The target is a phage protein from Morganellaceae.

Target sequence: MINNSFHLTQIIASVWGDPSDITDAIWQAGYRKPERGEKEIAALTIDIMEGVPDIVPYNLRPKNLDDILSWELNDIIFDATWSDKVTPAGVAKIILENGYQKGGE

Starting minibinder: SEKKINEFFEELQKQLLLYKIRILEHAGIEYNEKTLEKMAKNKVKKVSKSKNFLKLLKKKVDDEYKAKKVFEMVFVYLLEEFKKVVLQ

A model of the two together, with the target as the first chain:
Amino acid sequence: MINNSFHLTQIIASVWGDPSDITDAIWQAGYRKPERGEKEIAALTIDIMEGVPDIVPYNLRPKNLDDILSWELNDIIFDATWSDKVTPAGVAKIILENGYQKGGE
Amino acid sequence: SEKKINEFFEELQKQLLLYKIRILEHAGIEYNEKTLEKMAKNKVKKVSKSKNFLKLLKKKVDDEYKAKKVFEMVFVYLLEEFKKVVLQ
């Protein structure tokens, strides 16, 4: 039984790179926010899609709910990793503070 | 405002260079920093000349939250484009 802080720290350290690589690794490991209502998801979708510039090709645009939810995670990691002094453990703490948890735990 | 638009592109160029370096260093690929800087500058210049992008940015740039979303999308796009070229 591994606590999520230690597990997340190991994942982030192993792929320490740009925010998208970190996001993908955490998403693939099964980390998700608790399920949210229709109104909250609709608002999130609008916020994300309104920011998509025309120059972004269709294959890189969010296409479904999972893309929207993973982009939400990418936004959090983007902010968390932008500093020179950030560590994998610090990023893991921020992810957990934002309510991400591994399914069934 | 014109000042915030300029700051947007300056920051985009700066961060694009920084993350290109991080990507290449993680992959163990040798690089010339001045070449990467010129590449980042040229790419951002092309984006800054897009009439449709400027129209979107002008609508959003004065709202910090909305400007951040535009920034993040463009940034991810430009880095993914770079990764496809260099990481095959």
């Amino acid at each position: 039984m591994i606590n999520n802080s230690f597990h997340l720290t190991q994942i982030i350290a192993s792929v320490w790179g740009d925010p998208s690589d970190i996001t993908d690794a955490i998403w693939q490991a099964g980390y998700r926010k608790p399920e949210r209502g229709e109104k909250e998801i609709a608002a999130l979708t609008i916020d994300i899609m309104e920011g998509v510039p025309d120059i972004v090709p269709y294959n890189l645009r969010p296409k479904n709910l999972d893309d929207i939810l993973s982009w939400e995670l990418n936004d959090i990691i983007f902010d968390a990793t932008w500093s020179d002094k950030v560590t994998p453990a610090g990023v893991a703490k921020i992810i957990l503070e934002n309510g991400y948890q591994k399914g069934g735990e | 405002s014109e000042k915030k638009i300029n700051e947007f592109f300056e920051e985009l160029q700066k961060q694009l260079l920084l993350y290109k370096i991080r990507i290449l260093e993680h992959a163990g690929i040798e690089y010339n920093e001045k070449t990467l800087e010129k590449m980042a500058k040229n790419k951002v210049k092309k984006v800054s000349k897009s009439k449709n992008f400027l129209k979107l940015l002008k609508k959003k740039v004065d709202d910090e939250y909305k400007a951040k979303k535009v920034f993040e999308m463009v940034f991810v796009y430009l880095l993914e484009e770079f990764k496809k070229v260099v990481l095959q």

All structures and outcomes here are computed predictions, and none has been checked by experiment.

## Candidate 1: Phe75Leu

The swap Phe75Leu lies in binder helix 4. The starting design has no reliable docked position, so the partners of Phe75 are unknown. The candidate scores far above the start and becomes the working design. Leu75 rests against target Phe78, where a smaller hydrophobic side chain may fit more easily than a rigid ring.

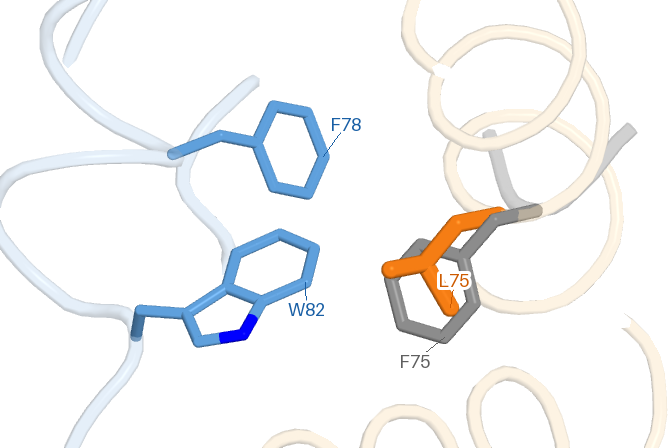
Phe75Leu beside target Phe78 and Trp82, with the old side chain gray, the new one orange and target residues blue. Dashes in these pictures mark polar contacts in a single prediction; the text goes by what most predictions agree on, which may be fewer bonds.

## Candidate 2: Leu18Ile and Glu80Val

Leu18Ile changes a helix 1 residue that touches target Asp84. Glu80Val removes a helix 4 acid lying against target Leu60, near the like charges of Asp18 and Asp21. The pair scores far below the working design. Val80 still meets Leu60, but Ile18 makes no lasting contact. That loss may outweigh any relief of repulsion, though neither swap is isolated.

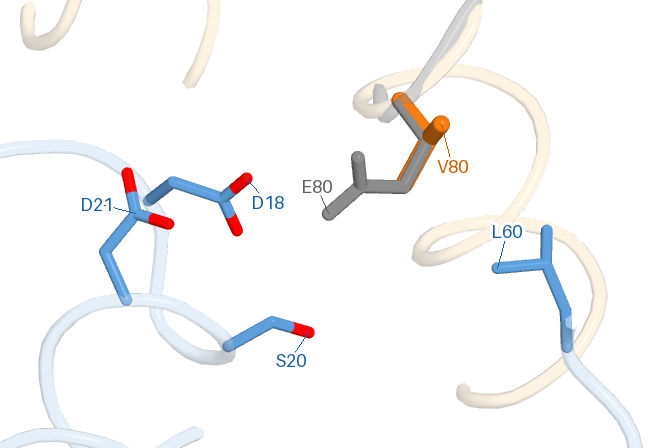
Glu80Val with target Asp18, Asp21 and Leu60.

## Candidate 3: Tyr19Lys and Met73Lys

Both swaps introduce lysine. Binder Tyr19, in helix 1, touches target Pro19 and hydrogen-bonds to Thr81 and the Phe78 backbone. Binder Met73, in helix 4, nestles among target Val52, Pro53, Pro62 and Trp71. This candidate scores far below the working design and no longer docks convincingly. Burying a charge among nonpolar groups is a likely cause, but either swap could contribute.

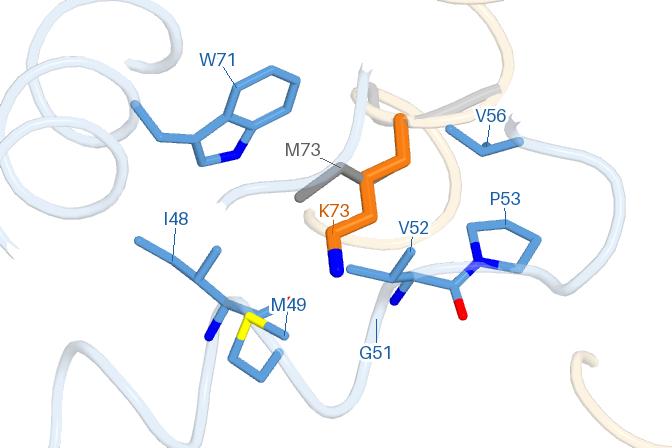
Met73Lys laid onto the earlier design's pose, near target Val52, Pro53 and Trp71.

## Candidate 4: Met73Arg

Met73Arg changes only the methionine that contacts target Val52, Pro53, Pro62 and Trp71. The result scores far below the working design, and no dependable complex emerges. Arginine is long and flexible like methionine, but its charged tip probably finds nothing in this oily patch to replace the water it sheds.

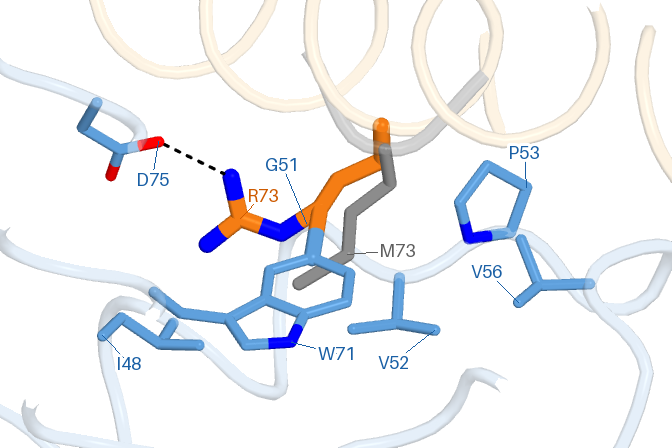
Met73Arg with target Val52, Pro53, Trp71 and Asp75.

## Candidate 5: Leu56Phe

In binder helix 3, Leu56Phe enlarges a residue that touches target Pro53. It scores above the working design and is carried forward.

Phe56 spreads across target Gly51, Val52 and Pro53, and its flat ring plausibly covers this stretch better. Binder Phe53 now meets target Ile55 in place of binder Val47. Binder Lys60 trades packing against target Glu50 for a hydrogen bond to its backbone, and binder Tyr65 bonds to target Asp47, while binder Glu11 loses its bond to target Trp82.

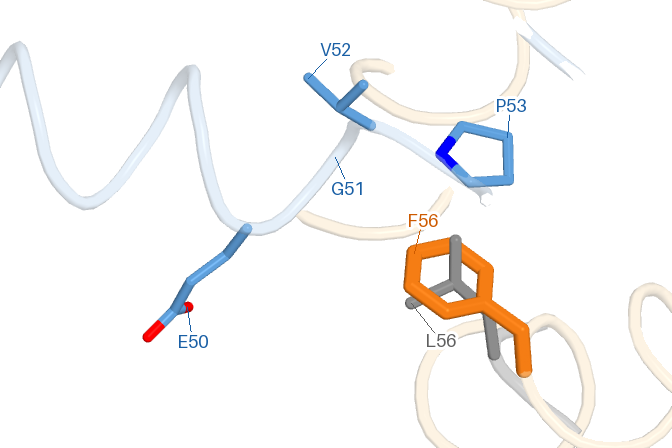
Leu56Phe with target Gly51, Val52 and Pro53.

## Candidate 6: Arg22Lys

Arg22Lys preserves a positive charge in helix 1. The arginine lies against target Trp16 and Gly17 and hydrogen-bonds to the backbones of Thr81 and Ser83. The candidate scores far below the working design.

Lys22 retains only Gly17 and the Thr81 bond. Binder Leu18 and Tyr19 also lose contacts, although binder His26 gains a bond to the target Trp16 backbone. Arginine's branched tip probably bridges backbone carbonyls in a way that lysine's amine cannot.

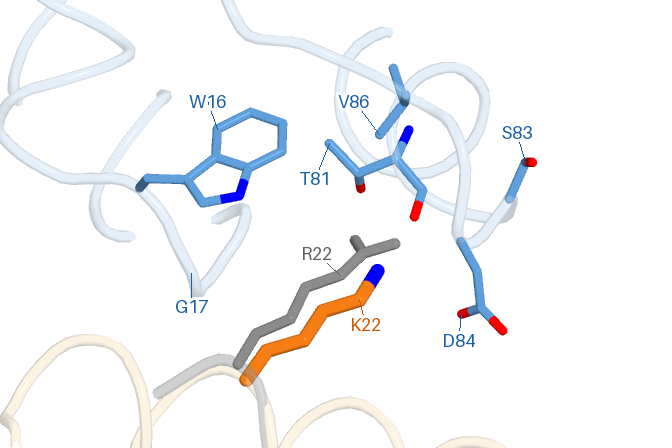
Arg22Lys with target Trp16, Gly17, Thr81 and Ser83.

## Candidate 7: Phe56Tyr and Val76Phe

Phe56Tyr adds a hydroxyl to the ring covering target Gly51 to Pro53, while Val76Phe enlarges a helix 4 residue touching target Trp71 and Phe78. Together they score below the working design.

Tyr56 bonds to the target backbone at Glu50 and Val52 but lies against only Pro53. Phe76 additionally reaches target Ser20 and Leu60. New hydrogen bonds form elsewhere, yet binder Ile23 and Leu79 leave target Gly17 and Asp18. Extra bulk may shift the helices, though the swaps' effects cannot be separated.

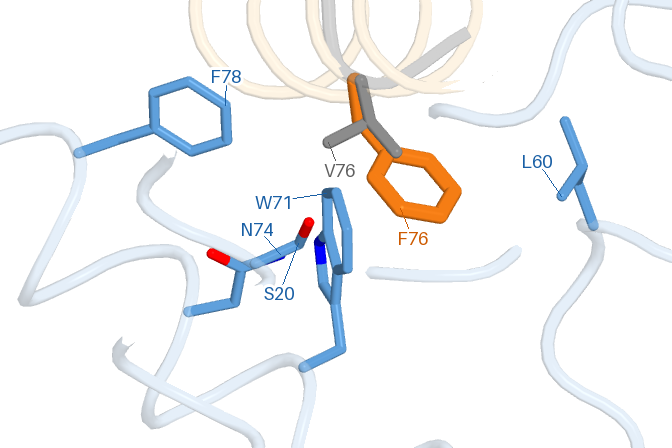
Val76Phe with target Ser20, Leu60, Trp71 and Phe78.

## Candidate 8: Arg22Lys and Glu80Arg

Arg22Lys again replaces the arginine bonded to target Thr81 and Ser83, and Glu80Arg reverses the charge near target Asp18, Asp21 and Leu60. The combination scores far below the working design. Arg80 forms a salt bridge with target Asp24, but Lys22 only grazes target Gly17 and Thr81. Losing Arg22, already costly alone, is probably explanation enough.

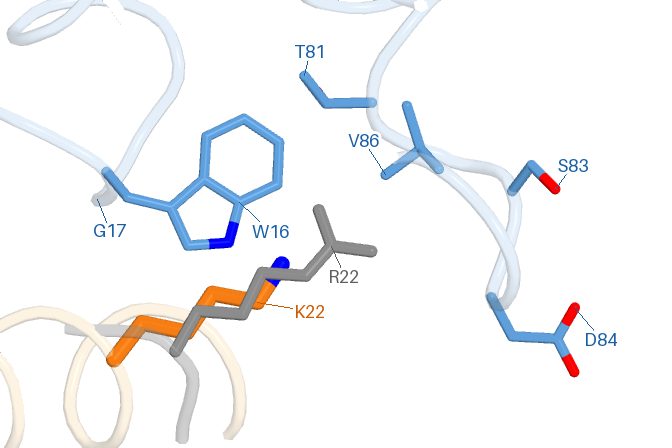
Arg22Lys amid target Trp16, Gly17, Thr81 and Ser83.

## Candidate 9: Phe71Asp and Leu79His

In helix 4, Phe71Asp replaces a ring resting on target Trp82, and Leu79His alters a contact with target Asp18. This variant scores far below the working design and cannot be placed with confidence. Asp71 may be at fault, since it removes hydrophobic surface and brings negative charge toward an acidic target, but His79 could share the blame.

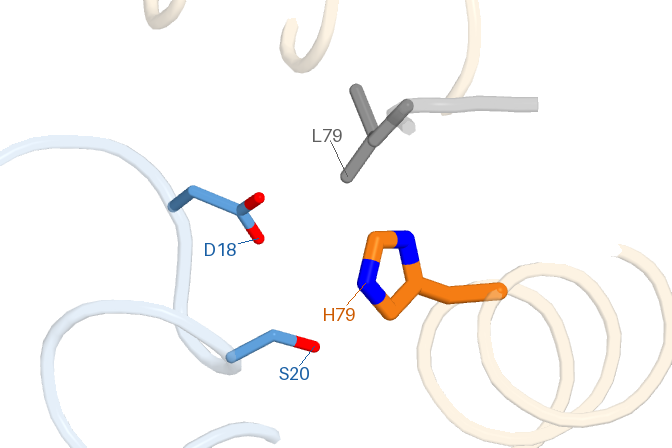
Leu79His overlaid on the earlier design's pose, with target Asp18 and Ser20.

## Candidate 10: Met73Gln

Met73Gln puts a neutral amide where methionine currently touches target Val52, Pro62 and Trp71. It scores far below the working design, leaving the docking uncertain. Glutamine is close to methionine in size, so alongside lysine and arginine it suggests that this site rejects polarity, whether charged or not.

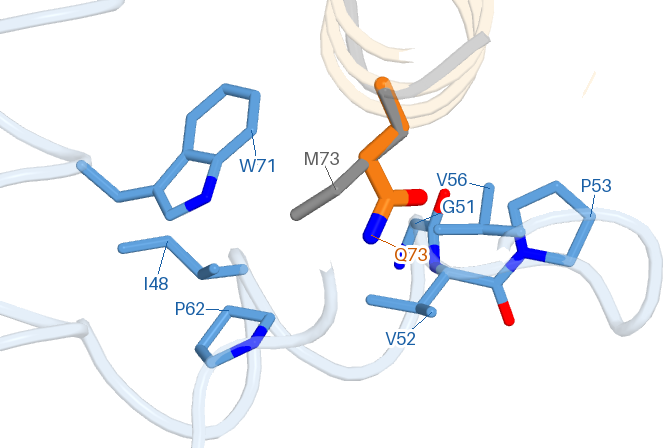
Met73Gln overlaid on the earlier design's pose, with target Val52, Pro62 and Trp71.

## Candidate 11: Phe71Met and Glu72Lys

Phe71Met places a flexible hydrophobic chain at the contact with target Trp82. Glu72Lys reverses a charge that sits against target Asp75 and Phe78, close to Asp79. Scoring above the working design, this candidate takes its place.

Met71 keeps the Trp82 contact. Lys72 forms salt bridges with Asp75 and Asp79, bonds to the Asp75 backbone and runs along Phe78 and Trp82. Binder Lys68 gives up its Asp75 bridge and meets Trp82, to which binder Glu11 bonds again. Turning repulsion into attraction is a plausible reason, though the credit belongs to the pair.

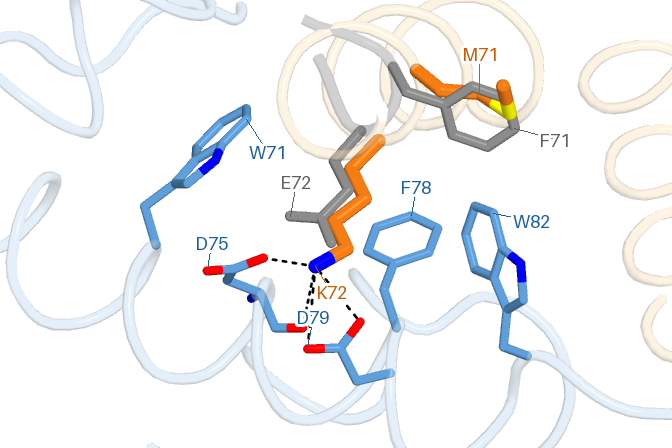
Glu72Lys and Phe71Met with target Asp75, Phe78, Asp79 and Trp82.

## Candidate 12: Tyr19Thr

Tyr19Thr shortens the residue that touches target Pro19 and bonds to Phe78 and Thr81. The candidate scores about level with the working design, which keeps its tyrosine. Thr19 merely brushes target Gly17, Asp18 and Pro19, and the contacts do not explain why so little is lost.

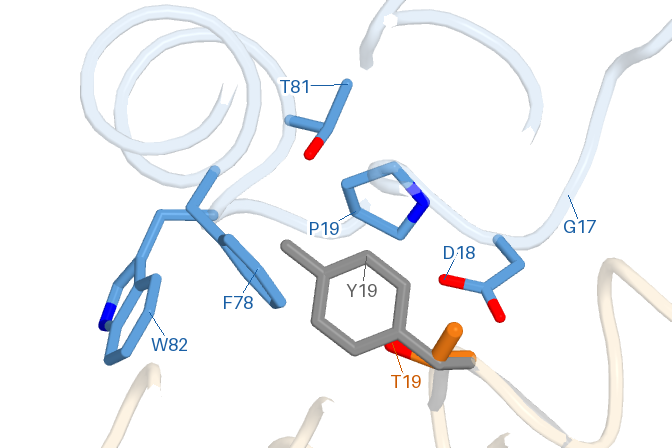
Tyr19Thr with target Pro19, Phe78 and Thr81.

## Candidate 13: Lys69Leu

Lys69Leu removes a helix 4 charge that forms salt bridges with target Asp47 and Asp75. It scores roughly even with the working design and is not adopted. Leu69 leans on target Trp71, while binder Tyr65 loses hold of Asp47. The new hydrophobic contact may offset the lost polar ones.

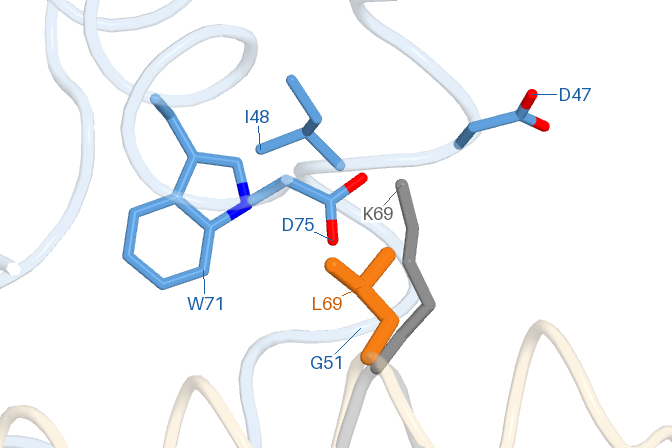
Lys69Leu with target Asp47, Trp71 and Asp75.

## Candidate 14: Val76Phe and Leu79Arg

Val76Phe enlarges the valine against target Trp71 and Phe78, and Leu79Arg adds positive charge at the contact with target Asp18. The result scores below the working design.

Arg79 makes salt bridges with target Asp18 and Asp21. Phe76 reaches target Ser20 and Leu60 but leaves Phe78, and some helix 1 contacts slip. Crowding by the ring may outweigh the charge pairing, although neither swap is tested alone.

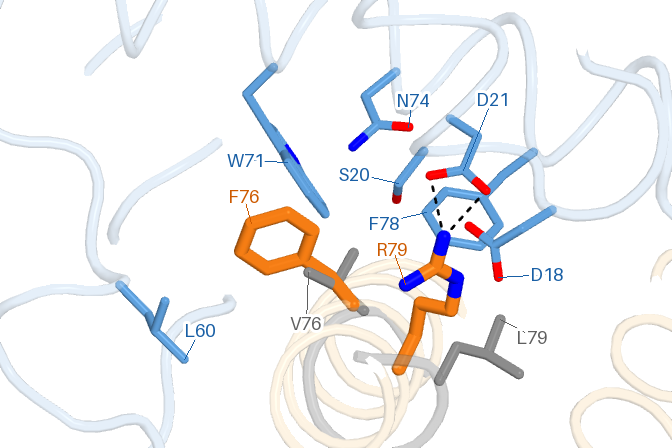
Val76Phe and Leu79Arg with target Asp18, Asp21, Trp71 and Phe78.

## Candidate 15: Gln15Ile and Val76Tyr

Gln15Ile replaces a helix 1 amide that touches target Trp82 and bonds to its backbone. Val76Tyr changes the valine beside target Trp71 and Phe78. These swaps score far below the working design.

Ile15 still touches Trp82, but its side chain cannot hydrogen-bond. Tyr76 trades Phe78 for target Ser20 and Leu60, and binder Arg22, His26 and Phe56 lose some packing. Both the missing bond and the added bulk may matter.

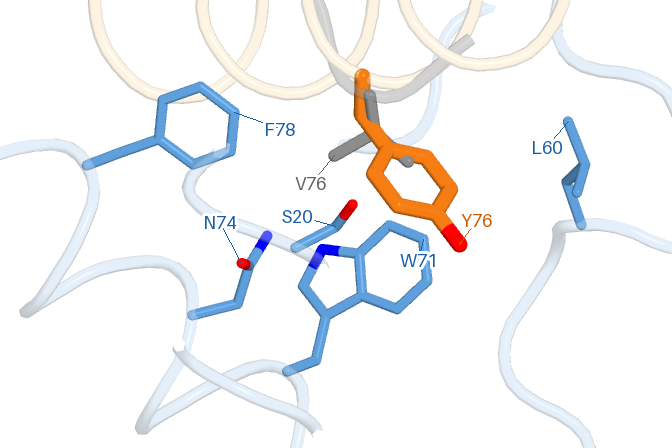
Val76Tyr with target Ser20, Leu60, Trp71 and Phe78.

## Candidate 16: Gln15Lys and Tyr77Lys

Gln15Lys alters the same partner of target Trp82, while Tyr77Lys replaces a helix 4 ring seated on target Ile55, Pro57 and Leu60. The candidate scores far below the working design, with no trustworthy docked arrangement. Exchanging a ring for a charge on a nonpolar patch is a likely cause, though Lys15 may contribute.

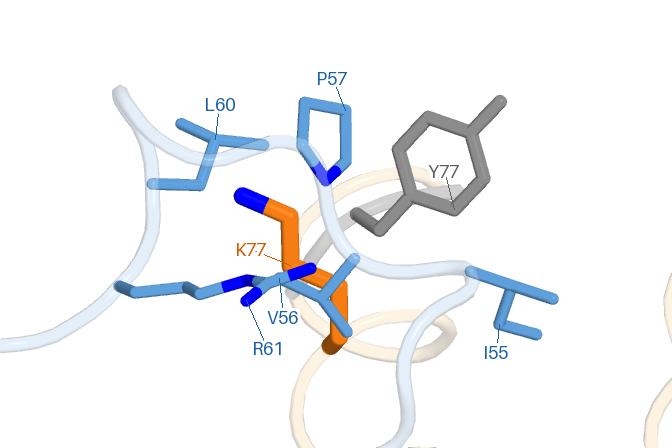
Tyr77Lys laid onto the earlier design's pose, with target Ile55, Pro57 and Leu60.

## What the target wants

Candidate 11 is the best overall. It carries Leu56Phe, Phe71Met, Glu72Lys and Phe75Leu, scores far above the start and has a confidently predicted interface.

Final sequence: SEKKINEFFEELQKQLLLYKIRILEHAGIEYNEKTLEKMAKNKVKKVSKSKNFLKFLKKKVDDEYKAKKVMKMVLVYLLEEFKKVVLQ

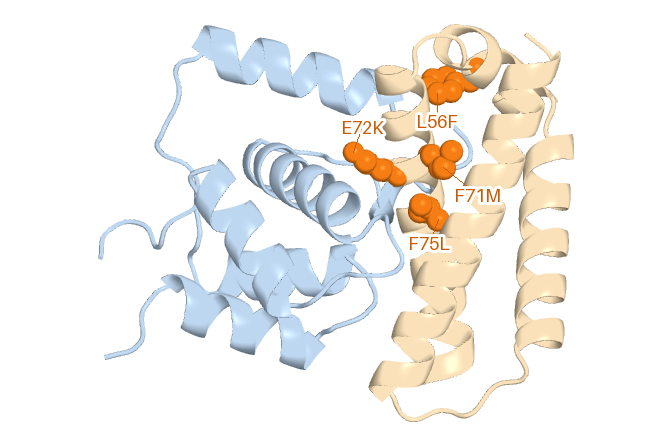
The whole final complex, with the target pale blue, the binder pale orange and side chains that differ from the start as orange spheres.

The predictions favor a hydrophobic center on binder helix 4: Met73 against target Val52, Pro53 and Trp71, Leu75 and a compact Val76 against target Phe78, and Tyr77 over target Ile55, Pro57 and Leu60. From helix 3, Phe56 extends this surface across target Gly51 to Pro53.

Around that center, they favor binder Arg22 for bonding to the target backbone at Thr81 and Ser83, and the pairing of nonpolar Met71 on target Trp82 with positive Lys72 by target Asp75 and Asp79. The bond from binder Gln15 to the Trp82 backbone may also be worth preserving. Binder positions 19 and 69 look more forgiving, accepting threonine and leucine respectively.

The clearest things to avoid in the binder are polar side chains at 73, lysine at 22 and phenylalanine at 75. Aromatic rings at 76, aspartate at 71, lysine at 77 and isoleucine at 18 also appear disfavored, though that evidence comes only from paired swaps. Added salt bridges are not predicted to rescue a design that loses its close packing or backbone hydrogen bonds.